# Tuning a helical minibinder against acyl carrier protein phosphodiesterase

The target, acyl carrier protein phosphodiesterase from Desulfuromonadales: MNYLVHLYLSDPDPEVRLGNLLGDWVKGRLDETAWPEGVLRGLRQHRSLDRHSVTSPAVRRSKARIDERFGLLKPVLVDIFYDHLLAAHWGDYHDQSLESFSSEIYRLFSTYDHLLPTAFRPVTRRMKRYNWLVSYREPATISMVLQRISDRLRRPNPLGEGVEELARQYDGFREDFDRFLTEFN

The starting binder, 68 residues long: MDARRRRKIQRLFSAILDALLDLLEKEEDDDDDDDDDDDDDMDELQLLLSSLFSMLFFFHMYLDDDDD

Predicted complex (target, then binder):
């Protein structure tokens, strides 16, 4: 899963949210002396959700909707699609507005600055400046980023056409995402 | 971090992602694979792919803007 689904499913404790946010940036065996307890819980939750997604029946259904030419990129697309669906329909899932929720997340960056990995710091400034978590609502933003990544891979790949797969079966992906949320809860 | 260093990190992640995709496609192209014993290794490689892609997605969300 990408960032928004991880944050949505997180315990609201600020340290746990931070751990879920940092999960992609902290690799290998977790040093239990390097992190506050809540951050460790969040790092473990992040890994648990990602492991679940590998075997999730809902994710399997979503991958099956995507054209076979996407191959190993199918799970990556599903991750992005679920973050989009959550953002675009946020009011169906949460009473707090996405804008207010995102602001709480961005405040973690200053509160816990001393815990941020060096490579992650410039990412946090961009997330806040451009309201990244809210921008997932827009398929055009997702399409632009996928095309940029596609252009930087040496191999020929269809990644820039990935948003068309979402549009073609949008209601199916919505059903799958709702099922996915029941699997983890 | 300045824009030049950020672009170097983006290129590194893209190169690693590209190499991982090549590795994973090579493993899938072997016709005589034993399915059951290899599933855990493929799951871990898929998790790594998804994580690298998530980080790369962040770097490309907005073009090489200078930080204030």
């Amino acid at each position: 899963m990408n960032y928004l689904v991880h944050l949505y499913l997180s315990d609201p404790d600020p340290e746990v949210r931070l751990g879920n946010l940092l999960g992609d940036w902290v690799k290998g065996r977790l040093d239990e002396t390097a992190w506050p307890e809540g951050v460790l819980r969040g790092l473990r939750q992040h890994r648990s959700l990602d492991r679940h997604s590998v075997t999730s029946p809902a994710v399997r259904r979503s991958k099956a909707r995507i054209d076979e030419r996407f191959g190993l990129l199918k799970p990556v697309l599903v991750d992005i699609f679920y973050d989009h669906l959550l953002a675009a329909h946020w009011g169906d899932y949460h009473d707090q507005s996405l804008e207010s929720f995102s602001s709480e997340i961005y405040r973690l960056f200053s509160t816990y600055d001393h815990l941020l990995p060096t490579a992650f710091r410039p990412v946090t400034r961009r997330m806040k400046r451009y309201n990244w978590l809210v921008s997932y609502r827009e398929p055009a933003t997702i399409s632009m980023v996928l095309q940029r990544i596609s252009d930087r891979l040496r191999r020929p790949n269809p990644l820039g056409e990935g948003v068309e797969e979402l549009a073609r079966q949008y209601d199916g992906f919505r059903e799958d995402f709702d099922r996915f949320l029941t699997e983890f809860n | 971090m300045d824009a030049r260093r950020r672009r170097k990190i983006q290129r590194l992640f893209s190169a690693i992602l590209d190499a991982l995709l090549d590795l994973l496609e090579k493993e899938e192209d072997d016709d005589d694979d034993d399915d059951d014993d290899d599933d855990d290794d493929m799951d871990e490689l898929q998790l790594l792919l998804s994580s690298l892609f998530s980080m790369l997605f962040f770097f490309h969300m907005y073009l090489d803007d200078d930080d204030d």

The target site is mostly helical. It includes aromatics such as Y3, W25 and W132, aliphatic residues such as V76, I80 and I149, and charged ones such as D24, R126, R148 and the loop residues R154 and R155. The binder has two helices and starts without a reliable placement on the target.

Every structure and effect described here comes from computation, and real binding may differ. Each step makes substitutions in the best design so far, called the parent, and is compared with it.

## M1L/D18P

Does M1L/D18P make the binder stick better? No, predicted binding gets worse. Binder position 1 is in a terminal loop, and position 18 is in the first helix. Neither design docks convincingly, so contacts offer no explanation. Proline lacks a backbone NH for helical hydrogen bonding, which makes D18P a plausible culprit.

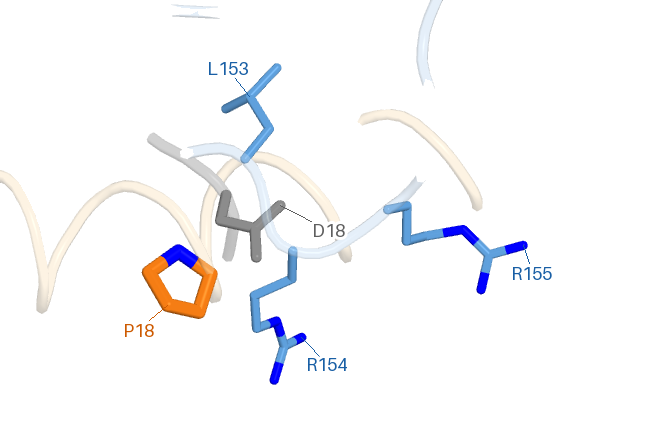
D18P near target L153, R154 and R155, with the old side chain in gray, the new one in orange and target residues in blue. In every panel, a dashed line is a polar contact in that particular model; only those that persist from model to model count as bonds in the text.

## E25A/H60F

Does the E25A/H60F variant enhance binding? No, modelled binding is essentially unaltered. The variant does take up a defined position. In the binder's second helix, F60 lies against target R148, I149 and R152, and its backbone hydrogen bonds to R148. A25, in the first helix, only grazes target L72 and R155. Even so, the starting design remains the parent.

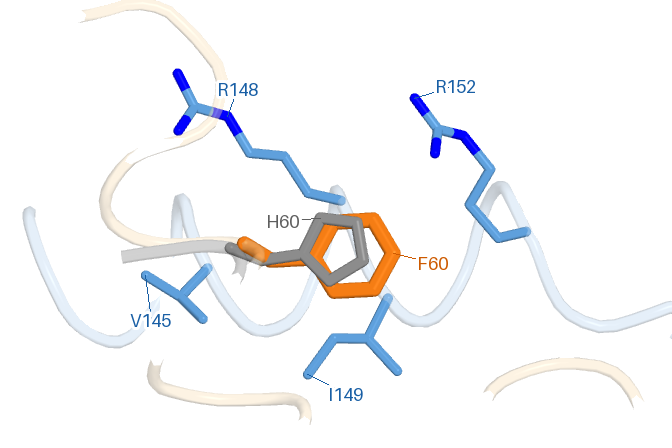
H60F with target V145, R148, I149 and R152.

## S14P/D18W

Is S14P/D18W a stronger binder, a weaker one, or unchanged? Weaker, according to the prediction. Both substitutions fall in the binder's first helix, and the placement stays uncertain. Proline may distort that helix, though its effect cannot be separated from replacing an acid with bulky tryptophan.

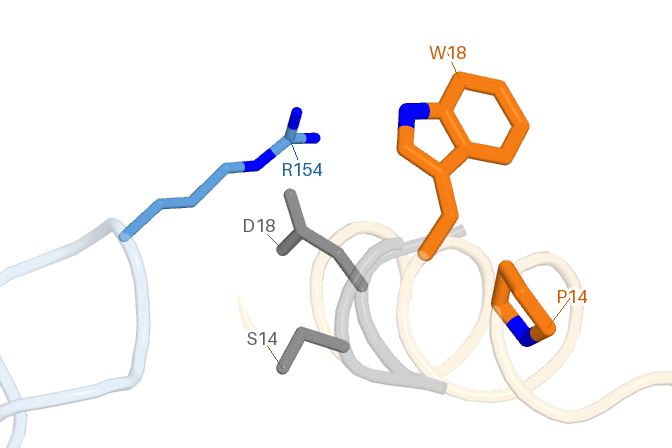
S14P/D18W near target R154, with the old binder laid onto the new pose.

## F53P/Y62W

Is F53P/Y62W beneficial, detrimental or neutral? It is predicted to be detrimental. The binder trades an aromatic ring for proline in its second helix and enlarges a ring in the following loop. With no trustworthy complex to inspect, helix disruption is again only a reasonable guess.

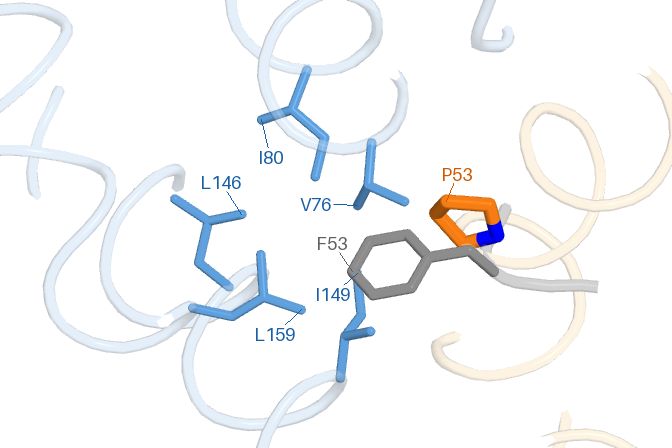
F53P with target V76, I80, L146, I149 and L159.

## Q46E/H60Y

Say we put Q46E/H60Y into the binder: gain, loss or no real change? No real change is expected. The second helix gains a negative charge and a phenol ring, but the binder still finds no settled position, so the parent stays.

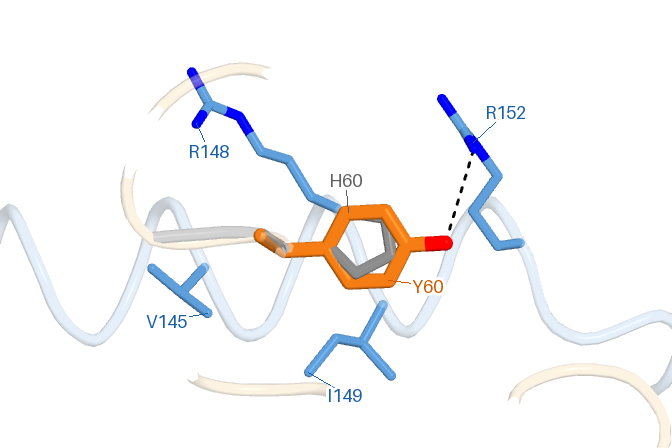
H60Y with target V145, R148, I149 and R152.

## L56R/F57Y/F59Y

Does L56R/F57Y/F59Y strengthen binding? No, computed binding gets weaker. These substitutions add a charge and hydroxyl groups to a greasy stretch of the binder's second helix. Such groups are costly to bury without partners, which could explain the loss, but the docking is too uncertain to tell.

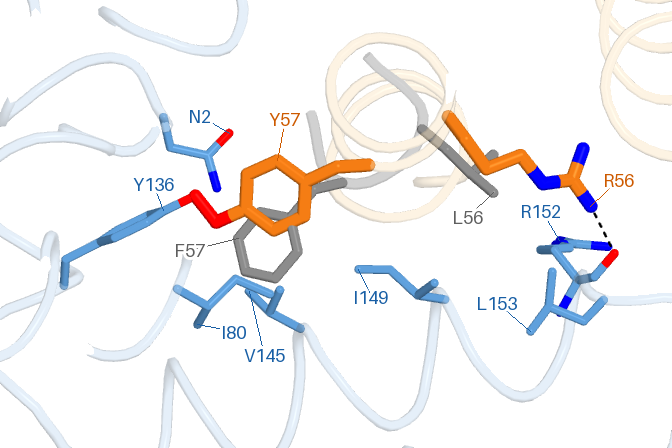
L56R/F57Y with target N2, I80, Y136, V145, I149, R152 and L153.

## L23Q/H60Y/Y62F

Does L23Q/H60Y/Y62F help the binder stick? Yes, it improves predicted binding, and this design becomes the parent.

The binder now has a defined position. Its Y60 rests against target R148, I149 and R152, hydrogen bonding to R152 and, through its backbone, to R148. Binder F62, in the loop after the second helix, nestles against target R126, Y130 and W132. Aromatic rings suit both patches because they can lie along arginine side chains as well as hydrophobic ones. Q23, in the binder's first helix, makes no lasting contact. H60Y brought no gain when paired with Q46E, so the credit belongs to this combination.

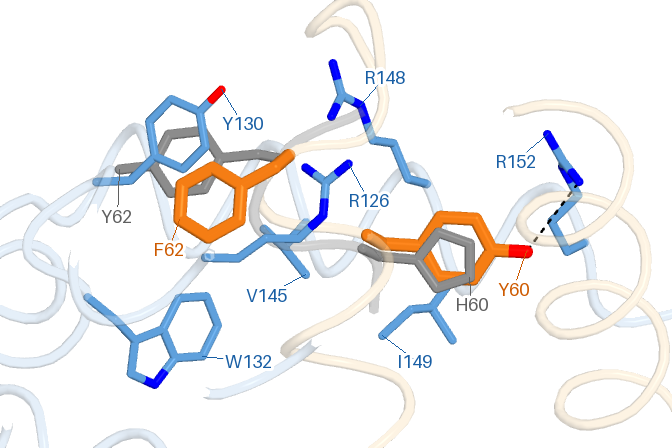
H60Y/Y62F with target R126, Y130, W132, V145, R148, I149 and R152.

## D18N/S54A/M61A

Does D18N/S54A/M61A enhance binding? No, the prediction is about the same, and the parent is kept.

Binder N18 preserves the aspartate's packing with target L153 and R154 and its hydrogen bond to the R154 backbone, and adds one to the R152 backbone. In the second helix, A54 gives up serine's hydrogen bonds to target N2 and D24, while A61 keeps target W132 but loses T141 and V145. Binder L21 also shifts from target L73 and R155 to L153. These changes may offset one another, or each may matter little.

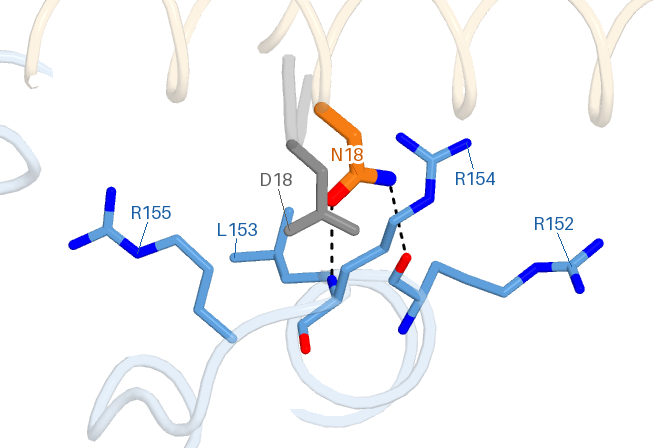
D18N with target R152, L153, R154 and R155.

## L24M/F59L

Stronger, weaker or unchanged: where does L24M/F59L belong? The model calls it stronger, making it the new parent.

In the binder's first helix, L24 only brushed target L72, whereas the longer, flexible M24 packs against it. In the second, L59 maintains phenylalanine's contact with target W25, so a ring seems unnecessary there. Binder F58 also picks up target Y3, while binder Y60 loses its hydrogen bond to R152. A better hydrophobic fit may outweigh that loss, though neither substitution is tested alone.

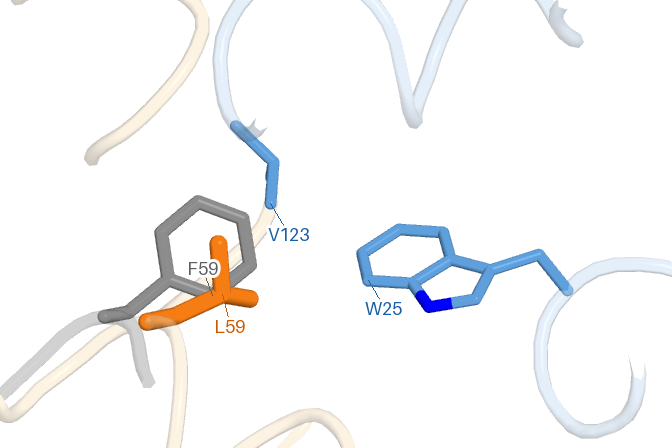
F59L with target W25 and V123.

## S54A/F58L

Which label fits S54A/F58L: beneficial, detrimental or neutral? Beneficial, as modelled, and both substitutions carry forward.

In this parent, binder S54 is only loosely in touch with the target. A54 sits against target Y3 and D24, with a backbone hydrogen bond to Y3. One helical turn along, binder L58 retains phenylalanine's contacts with target Y3, V123, M127 and W132 and adds W25 and F120. Binder S51 also packs against target D24. The smaller side chains may let the helix seat more closely. S54A appeared earlier in a neutral combination, so its own contribution remains open.

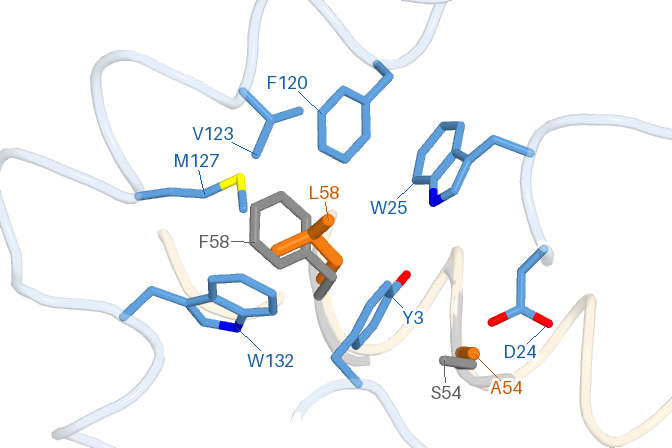
S54A/F58L with target Y3, D24, W25, F120, V123, M127 and W132.

## S51Y/F53V/L58W

Suppose we introduce S51Y/F53V/L58W: does binding gain, lose or hold steady? It is expected to hold steady, so the parent stays.

All three lie in the binder's second helix, and the pose shifts. Y51 replaces serine's hydrogen bonds to target D24 and K27 with packing. V53 keeps target V76 and I149 but loses I80, L146 and L159. W58 hydrogen bonds to target Y3 but gives up F120, and both V53 and W58 reach the target's M1. In the first helix, binder D18 lets go of target L153 and R154 as S14 and A15 find R152 and R154. The new contacts may compensate for those lost.

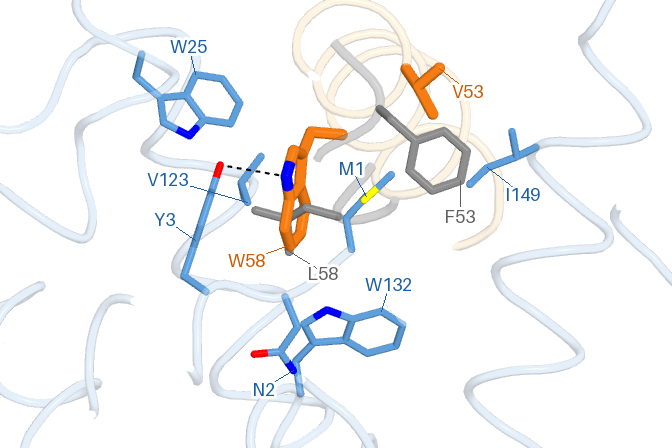
F53V/L58W with target M1, N2, Y3, W25, V123, W132 and I149.

## F53I/D66N

Does F53I/D66N strengthen binding? No, predicted binding is far weaker, and the variant is dropped.

Binder F53 spans target V76, I80, L146, I149 and L159, while I53 reaches only V76 and I149. Binder D18 again releases target L153 and R154, as R11 and S14 form hydrogen bonds nearby. Yet similar losses were tolerated in the combination containing F53V, so a smaller residue at 53 is not a sufficient explanation. D66N removes a negative charge from the binder's tail near target R126, which could matter, although both versions hardly touch it.

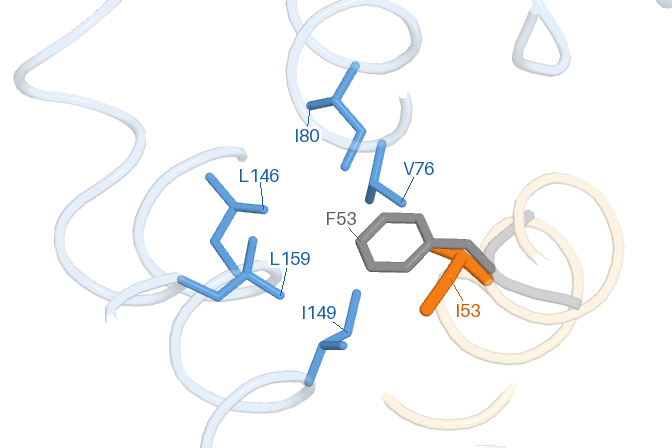
F53I with target V76, I80, L146, I149 and L159.

## I9L/S14I/M55Q

Does I9L/S14I/M55Q give the binder a better grip? Yes, computed binding improves, and this becomes the parent.

In the binder's first helix, L9 reaches target A119 where isoleucine had no consistent partner, and I14 packs against target R152, which serine only skimmed. In the second, Q55 keeps methionine's packing with target D24 and W25 and adds hydrogen bonds to K27 and the D24 backbone. Glutamine suits this mixed surface, offering similar reach with a polar tip. Binder F13 gains target W25, while binder L56 loses I149. Any of the three substitutions could contribute.

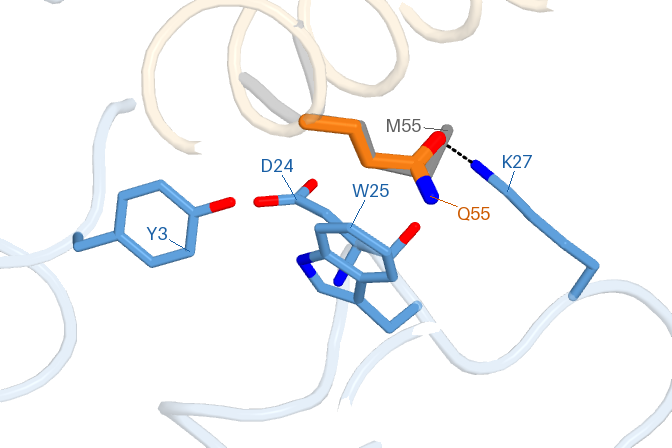
M55Q with target Y3, D24, W25 and K27.

## R5E/L21H/D66N

Does R5E/L21H/D66N enhance binding? No, it greatly reduces predicted binding, and the parent is retained.

In the binder's first helix, L21 packs against target L72, L73 and R155, but the more polar H21 keeps only L72. Nearby, binder D18 loses its salt bridges to target R154 and R155 and its backbone hydrogen bond to R155. Binder positions 5 and 66 lose only glancing contacts. A loosened hold on the target's arginine loop is a plausible cause. However, D66N was also in the previous large loss and cannot be dismissed.

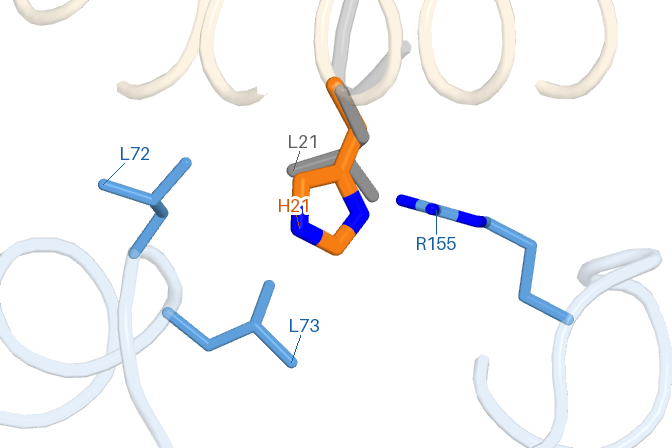
L21H with target L72, L73 and R155.

## R4A/M61A

Is R4A/M61A stronger, weaker or unchanged? Roughly unchanged in the model, so the parent stands. Binder position 4 has no regular partner either way. M61 packs against target W132 and V145, which A61 only grazes, and a salt bridge appears between binder E44 and target R51. M61A has now featured in two neutral combinations, suggesting that this methionine is dispensable.

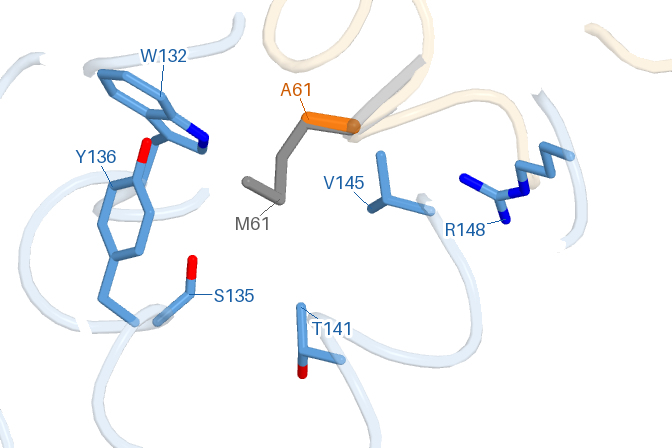
M61A with target W132, S135, Y136, T141, V145 and R148.

## The resulting design

The best design overall carries I9L/S14I/L23Q/L24M/S54A/M55Q/F58L/F59L/H60Y/Y62F. It is predicted to bind far better than the start, and its interface is modelled with confidence.

Its sequence: MDARRRRKLQRLFIAILDALLDQMEKEEDDDDDDDDDDDDDMDELQLLLSSLFAQLFLLYMFLDDDDD

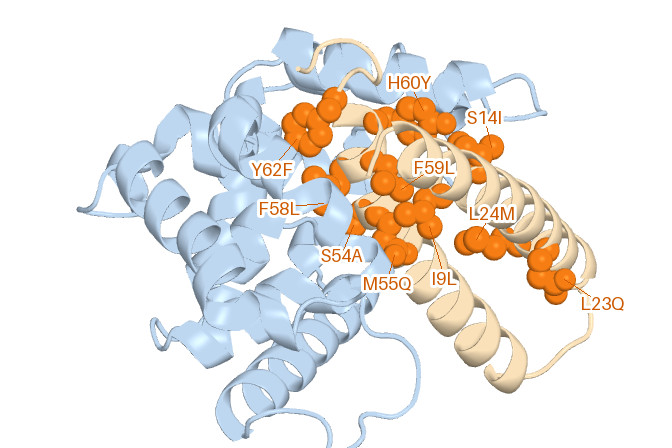
The final complex, with the target in pale blue, the binder in pale orange and side chains that differ from the start as orange spheres.

## What this target wants from a binder

The predictions favor a hydrophobic second helix at the center of the interface. Binder F53 and F57 cover the patch around target I80 and L146, a small A54 fits against Y3, and L58 sits among W25, F120, V123, M127 and W132. Aromatics at binder positions 60 and 62 suit the surfaces around target R148 and R126, respectively.

At the edges, the models favor polar partners: binder S50 for target D79, and binder S51 and Q55 for target D24 and K27. Along the first helix, they favor hydrophobic side chains at 9, 14, 21 and 24, with acidic D18, D22 and E25 facing the target's R154–R155 loop.

The predictions argue against prolines in either helix, added polarity at binder 21 or across 56, 57 and 59, and removal of the charge at binder 66. Each warning comes from combined substitutions, so the individual effects remain inferences.